# Mutating a minibinder against platypus phospholipase A2

The target was phospholipase A2 from Ornithorhynchus anatinus: PKGLVQWVIVVQGSIYELRNMVQESTGQPAVPNYSTYGCYCSSARRGLPLDETDRCCHNHKCCHSQIRNCKLNSTYSYSFWDGIIRCISEDPCEQQLCQCDKIATYCMTHSLASYNKLYRYYPTQECVGAKMECKETLDLSASP

The starting design was a helical minibinder of 76 residues: NKQKELDKKILEELKKTFEEEDHLEKLKKIIADAYFVGGASFEEVDALFEEIKNYNLEELKKKFKEKYDEVMKALN

The two are predicted to dock like this:
């Protein structure tokens, strides 16, 4: 009942955890460094990922897409110690969300050497080609 | 606090970048960043991109100004 209006005014807890996690691990603010990067860190979602960082974002969206029966805006608890992210939440949904974000954050951190500032507002029209499939469907349908 | 001041700085830089940019697709991404500064979810930004995909320059300018003012007010 009362939640219907609040539902439209979405509580954005999980986005703040991801922003903090990325900043803690990479040393860079998530906005604008990662929020609109390349072809997959934004809504384009087509073509080949431009580089390692873009692939992190593709995999992140794939990870989220596999979470079922779960509000993707749920908050979760985590700790960051000496470069290590530990997902603390006991709720299975929150744990899955945290794990997706943790994997993406490590991926971005490990890809810092190839990060390209010129890709931060990459024009969507330059993202050409078929949408890259998620790993579970990336058996490379080798059928001739 | 420290996060609010960082967010204000980011938002101010977005405004400068928006004003200097002429590429419509890049402008759309700058608007998306203003939404992210304001705490928008990935789903909200996806909806934003659908809403603005055929906007012309004037419509994009209006959209950015509205969001910029909203977020800046919330940060103050």
């Amino acid at each position: 009942p009362k939640g219907l209006v609040q539902w439209v005014i979405v509580v954005q807890g999980s986005i703040y955890e991801l922003r903090n996690m990325v900043q803690e691990s990479t040393g860079q603010p998530a906005v604008p460094n990662y929020s609109t990067y390349g072809c997959y860190c934004s809504s384009a979602r087509r073509g080949l990922p431009l580089d390692e960082t873009d692939r992190c974002c593709h995999n992140h969206k794939c990870c989220h897409s596999q979470i079922r029966n779960c509000k993707l805006n749920s908050t979760y608890s985590y700790s960051f110690w000496d470069g290590i992210i530990r997902c603390i939440s006991e709720d299975p949904c929150e744990q899955q969300l945290c794990q997706c974000d943790k994997i993406a954050t490590y991926c971005m951190t490990h890809s810092l050497a190839s990060y390209n500032k010129l890709y931060r507002y990459y024009p969507t029209q330059e993202c050409v080609g078929a949408k890259m499939e998620c790993k579970e469907t990336l058996d490379l349908s080798a059928s001739p | 606090n420290k996060q609010k001041e960082l967010d204000k700085k980011i938002l101010e830089e977005l405004k400068k970048t928006f004003e200097e940019e002429d590429h419509l697709e890049k402008l759309k991404k700058i608007i998306a960043d203003a939404y992210f500064v304001g705490g928008a979810s990935f789903e909200e930004v996806d909806a934003l991109f659908e809403e603005i995909k055929n906007y012309n320059l004037e419509e994009l300018k209006k959209k950015f100004k509205e969001k910029y003012d909203e977020v800046m007010k919330a940060l103050n």

The target site combined helical residues, including Ile15, Arg19 and Gln125, with loops bearing Pro29 to Gly38, Ser42 to Arg45, and Tyr121 to Pro123. All structures and binding changes below were computational predictions, not laboratory observations. Each mutant was compared with the baseline, the best design up to that point.

## 1. F49Y, N54D and Y68F

Together, F49Y, N54D and Y68F were predicted to help binding. In binder helix 3, Tyr49 lay against target Ser43 as phenylalanine had, while adding a hydroxyl beside a polar loop. Neither position 54 nor 68 made steady contact, so the contacts left the gain unexplained. All three mutations entered the baseline.

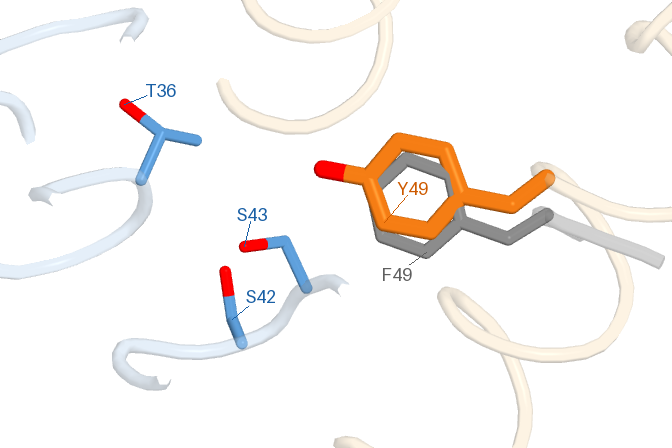
F49Y beside target Thr36, Ser42 and Ser43, with the old side chain gray, the new one orange and target residues blue. Only one of the repeated predictions is pictured each time, with dashes for its possible hydrogen bonds; the description keeps to bonds found in a majority of the models.

## 2. A32G

When A32G was introduced, predicted binding declined sharply. Ala32, in binder helix 2, had only grazed target Thr36, yet without its methyl group the pose shifted. Binder Glu25 and Lys26 left target Pro123, and binder Lys29 lost its hydrogen bond to the Thr36 backbone. Glycine's flexibility may have loosened the helix carrying these residues.

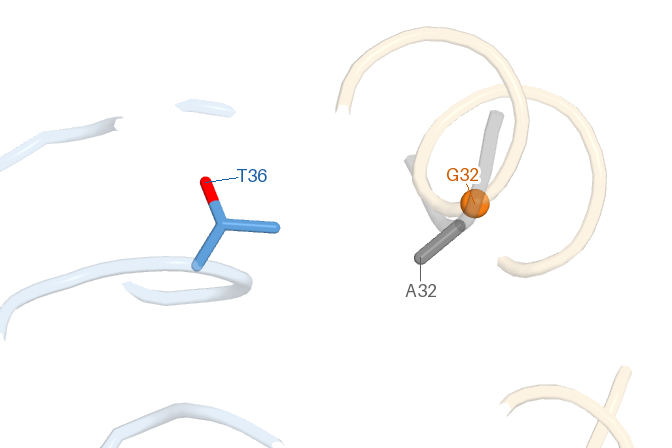
A32G near target Thr36.

## 3. L14I, H23W and E44I

With L14I, H23W and E44I, binding was expected to fall far below the baseline. The mutant could not be placed reliably on the target. Binder Leu14 had brushed target Pro32 and Tyr121, binder His23 had rested on Pro123, and binder Glu44 had no steady partner. A bulky tryptophan might have crowded the proline, but no mutation was isolated.

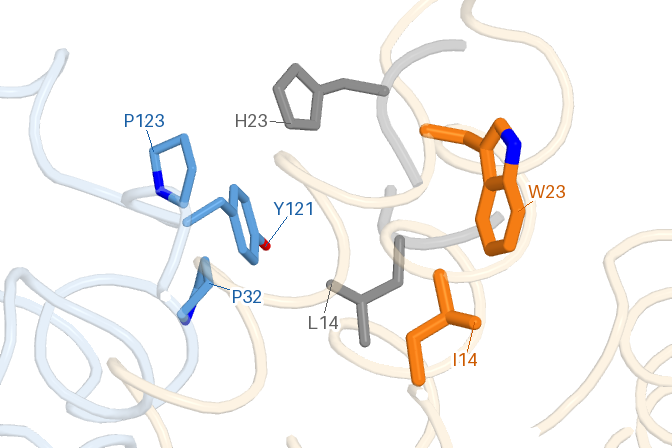
L14I and H23W overlaid on the baseline pose, with target Pro32, Tyr121 and Pro123.

## 4. D33A

D33A raised the predicted affinity. Asp33, in binder helix 2, had packed against target Val31 and Pro32 and hydrogen-bonded to Ser35 and Tyr121. Alanine touched these only lightly, but binder Leu14 now settled against Tyr121, and binder Val37 gained a backbone hydrogen bond with target Arg19. Burying a carboxylate among partly nonpolar groups may have cost more than its hydrogen bonds repaid. D33A was carried forward.

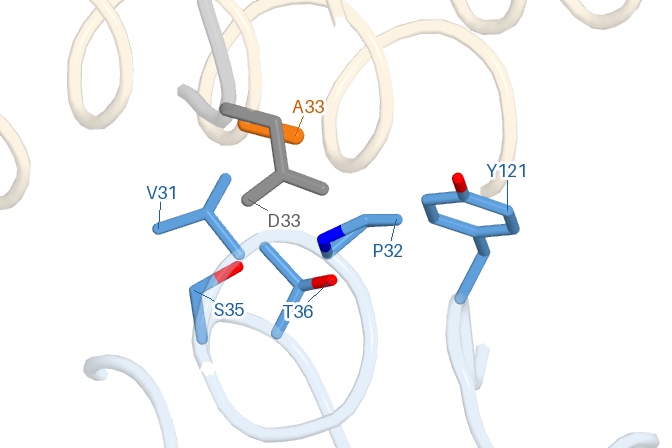
D33A among target Val31, Pro32, Ser35, Thr36 and Tyr121.

## 5. E25Q, K29N and D46S

The mutant carrying E25Q, K29N and D46S was modelled as binding far less tightly, with no dependable pose. Binder Lys29 had hydrogen-bonded to the backbone of target Thr36, Gly38 and Tyr122, a span probably beyond asparagine's reach. Serine could not reproduce the salt bridge from binder Asp46 to target Arg45, and binder Glu25 had packed against Pro123 and Gln125. Any of these changes could have contributed.

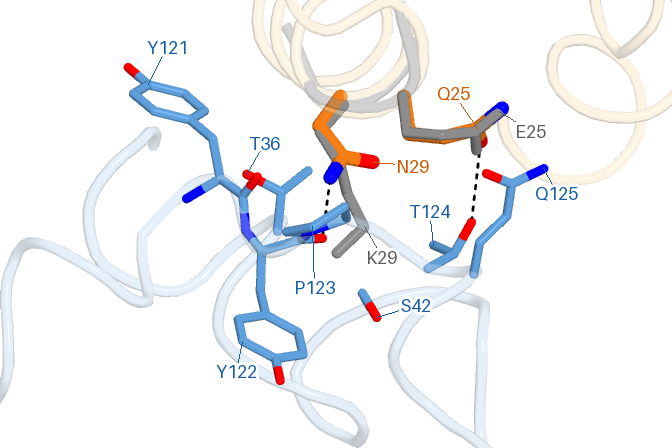
K29N and E25Q with target Thr36, Ser42 and Tyr121 through Gln125.

## 6. L6S and V45I

L6S with V45I was predicted to be roughly binding-neutral. Binder position 6 lost a faint contact with target Gln23, while Ile45 skimmed target Ser42 just as valine had. Both positions appeared peripheral, and the baseline was retained.

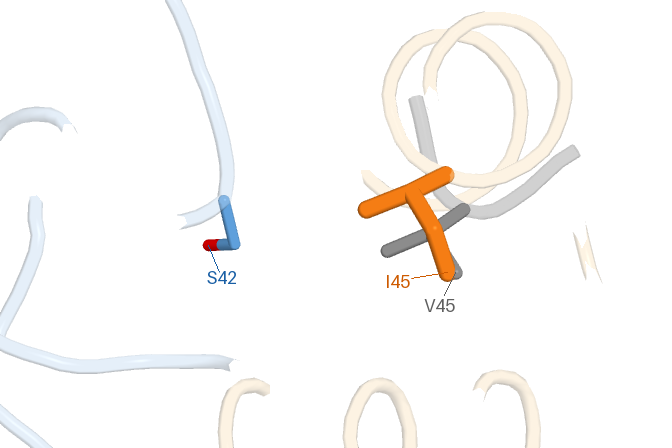
V45I beside target Ser42.

## 7. K26I

When K26I was introduced, computed binding dropped steeply and no convincing pose remained. Lys26, in binder helix 2, had lain against target Tyr121 and Pro123. Lysine offers a long, flexible hydrocarbon stem that can follow such rings, and the shorter, branched isoleucine perhaps could not.

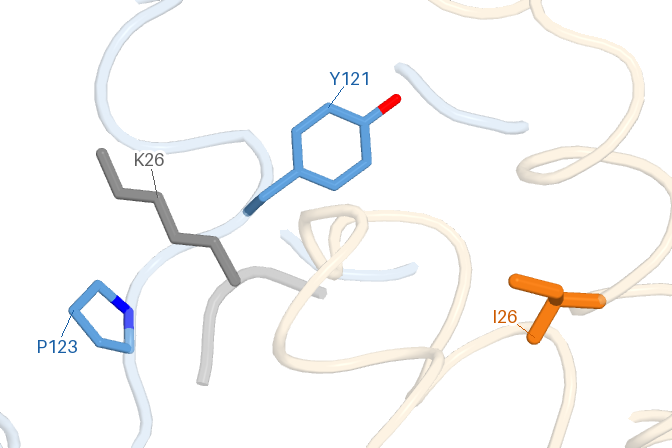
K26I overlaid on the baseline pose, with target Tyr121 and Pro123.

## 8. E25K

With E25K, binding was expected to decrease. Binder Lys25 still packed against target Pro123 and Gln125 and added a salt bridge to Glu126, while binder Phe36 gained contact with Thr36. However, binder His23 left Pro123, and binder Val37 lost its hydrogen bond with Arg19. The new charge pair apparently did not offset losses elsewhere.

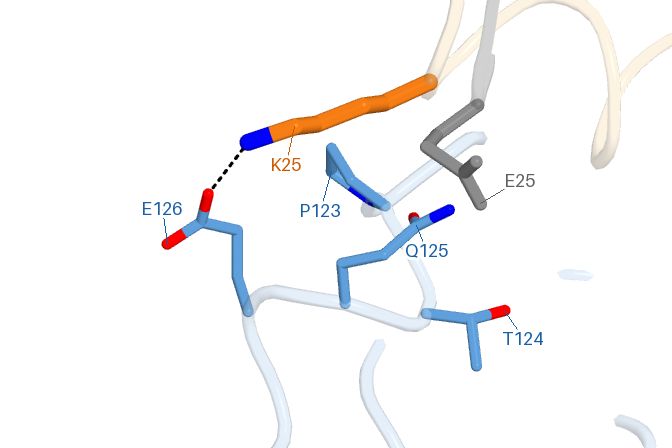
E25K beside target Pro123, Thr124, Gln125 and Glu126.

## 9. I10L and E43Q

I10L with E43Q lowered the predicted affinity. Ile10, in binder helix 1, had packed against target Val31, whereas leucine merely grazed Arg19, Val31 and Pro32. Binder Leu14 also slipped off Tyr121. Position 43 had no steady contact in either form, so poorer nonpolar fit at position 10 was the likelier, though unproven, cause.

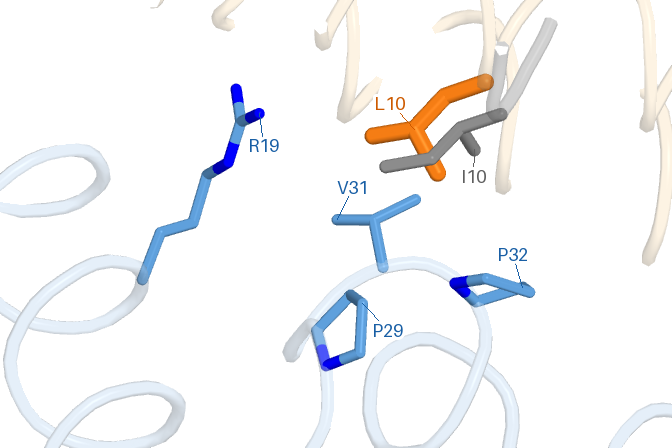
I10L near target Arg19, Pro29, Val31 and Pro32.

## 10. F42K, D46E and Y49L

The mutant carrying F42K, D46E and Y49L was modelled as binding much less tightly. All three lay in binder helix 3. Phe42 had covered target Ile15, whereas Lys42 brought a positive charge near target Lys61. Glu46 rested on Ser43 without the Arg45 salt bridge, and Leu49 lacked the hydrogen bond that Tyr49 by then made to Ser42. Binder helix 1 gained contacts with target Pro29 and Pro32, but binder Lys29 lost its bonds to Thr36 and Gly38, and Val37 its bond to Arg19.

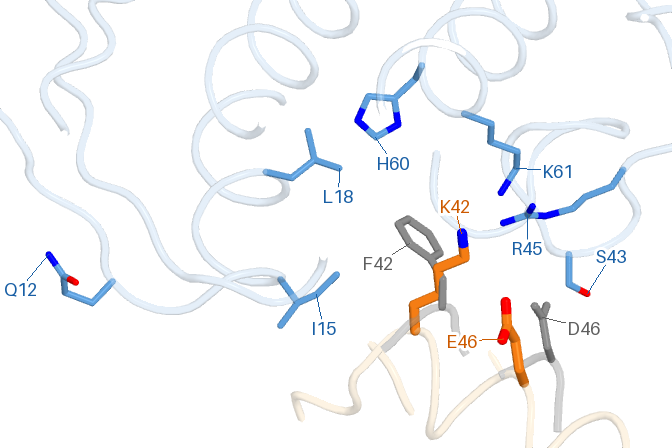
F42K and D46E with target Gln12, Ile15, Leu18, Ser43, Arg45, His60 and Lys61.

## 11. K26E

K26E was predicted to hinder binding. Binder Glu26 kept contact with target Tyr121 but not Pro123, which binder His23 also left. As with isoleucine, a shorter side chain seemed unable to span both rings, although the reversed charge might also have mattered.

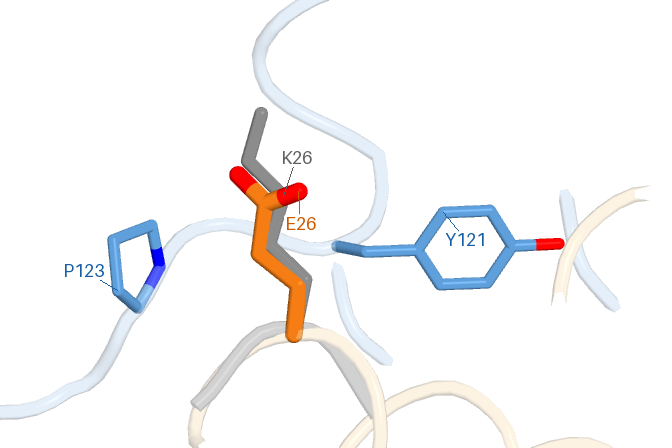
K26E beside target Tyr121 and Pro123.

## 12. K26W, A33V and F36N

When K26W, A33V and F36N were introduced, predicted binding declined sharply, leaving no trustworthy pose. In binder helix 2, rigid tryptophan replaced the flexible Lys26, valine added bulk at the enclosed position 33, and asparagine replaced a ring that had packed against target Val31 and Ser35. Their effects could not be separated.

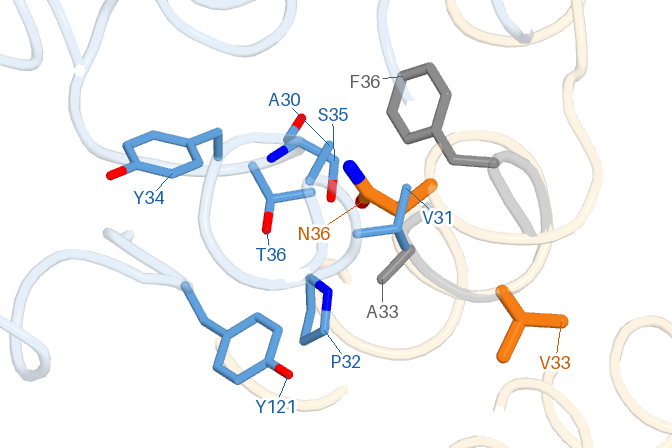
F36N and A33V overlaid on the baseline pose, with target Ala30 through Pro32, Tyr34 through Thr36, and Tyr121.

## 13. L14M, E25R and I30L

With L14M, E25R and I30L, binding was expected to decrease greatly, and the binder's placement became uncertain. Binder Leu14 and Ile30 had both packed against target Tyr121, so even conservative replacements might have spoiled the fit around that ring. Arginine also repeated the charge reversal of E25K.

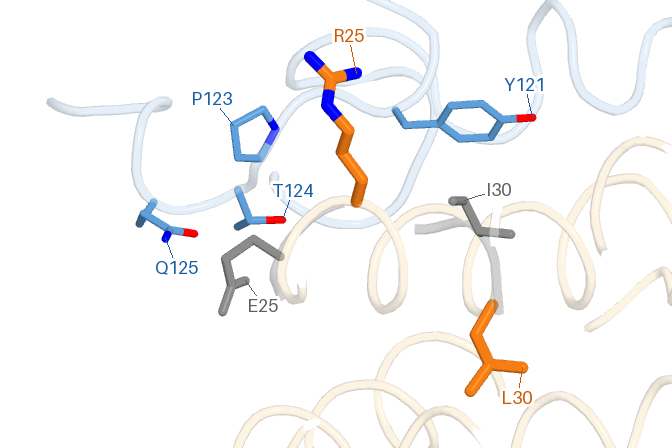
E25R and I30L overlaid on the baseline pose, with target Tyr121, Pro123, Thr124 and Gln125.

## 14. H23N, A33D and Y49L

H23N, A33D and Y49L cut the predicted affinity substantially. Binder Asn23 lost target Pro123, and Leu49 lost the hydrogen bond to Ser42. Asp33 regained its former hydrogen bonds, but binder Leu14 left Tyr121, mirroring mutant 4. Binder Lys29 exchanged its bonds to Thr36 and Gly38 for one to Thr124, and Ile10 gained contact with Pro29. The result was consistent with a penalty for Asp33, without isolating it.

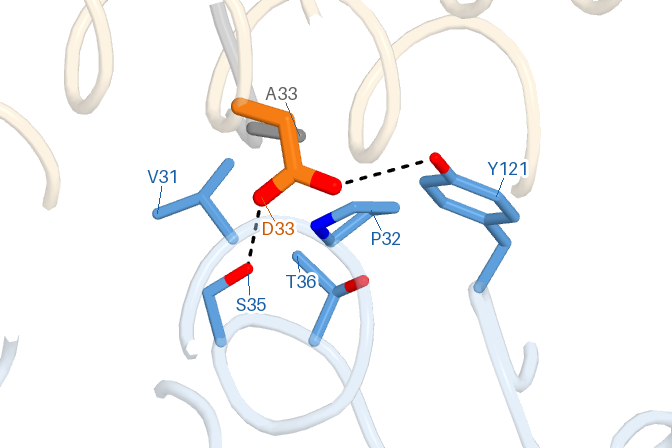
A33D among target Val31, Pro32, Ser35, Thr36 and Tyr121.

## 15. K29W and E43W

The mutant carrying K29W and E43W was modelled as binding far less tightly, and no reliable pose emerged. Binder Glu43 had no steady partner, so suspicion fell on position 29. Tryptophan, like asparagine, lacks the long-reaching ammonium group with which lysine can bond several backbone carbonyls at once.

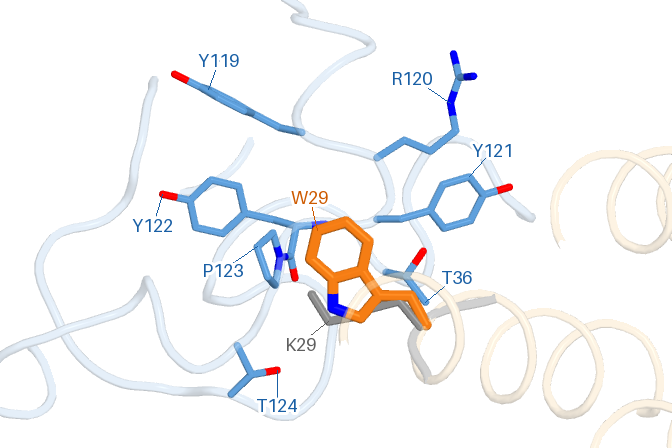
K29W overlaid on the baseline pose, with target Thr36 and Tyr119 through Thr124.

## 16. E12K and F36Q

E12K with F36Q was predicted to help binding. Binder Gln36 preserved the packing against target Val31 and Ser35 and the backbone hydrogen bond with Arg19, while adding hydrogen bonds to the side chain and backbone of Ser35. Binder Ile10 left Val31, and Tyr49 lost its bond to Ser42. Glutamine's length and polar tip plausibly suited this loop, although Lys12, which made no steady contact, could have contributed. Both mutations were kept.

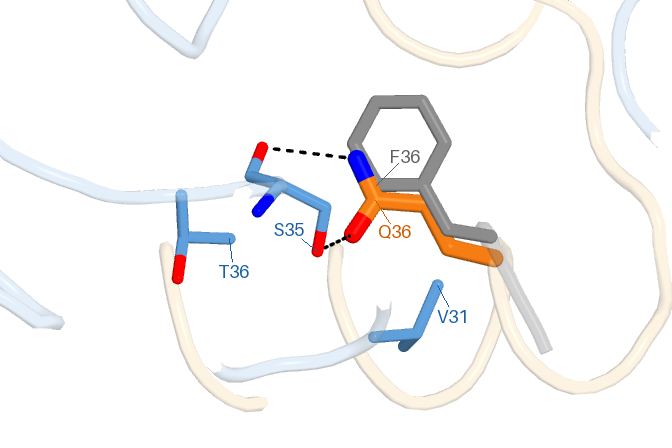
F36Q beside target Val31, Ser35 and Thr36.

## The resulting design

Mutant 16 was best overall, with a confidently modelled interface and far better predicted binding than the start. It carried E12K, D33A, F36Q, F49Y, N54D and Y68F.

Its sequence was: NKQKELDKKILKELKKTFEEEDHLEKLKKIIAAAYQVGGASFEEVDALYEEIKDYNLEELKKKFKEKFDEVMKALN

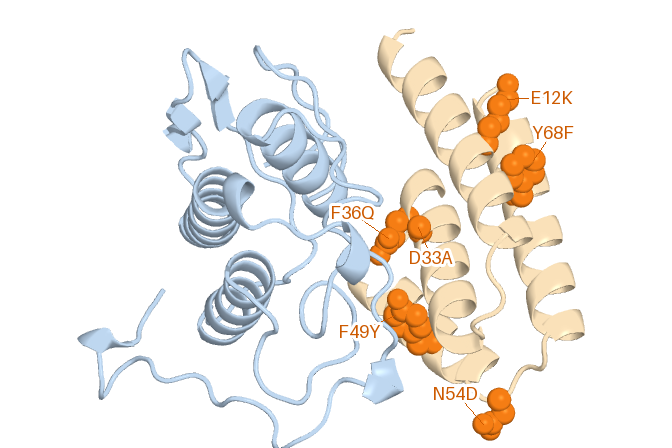
The final complex, with the target pale blue, the binder pale orange and side chains differing from the start as orange spheres.

## What the predictions favored

Binder helix 2 carried the core of the interface. The predictions favored lysine at 29, reaching the backbone of target Thr36, Gly38 and Tyr122, and lysine at 26, lying across Tyr121 and Pro123. Binder His23, Glu25 and Ile30 completed that patch. Small alanines suited positions 32 and 33, and glutamine at 36 offered hydrogen bonds to target Ser35.

On the flanks, binder Asp7 and Asp46 paired with target Arg19 and Arg45. Nonpolar Ile10, Leu14 and Phe42 covered target Pro29, Pro32 and Ile15, respectively, and Tyr49 rested on Ser42.

Single mutations argued against glycine at 32, aspartate at 33, isoleucine or glutamate at 26, and lysine at 25. Combined mutations suggested, less firmly, avoiding replacement of Lys29 or a positive charge at 42. An added salt bridge or hydrogen bond did not ensure better predicted binding when contacts elsewhere were lost.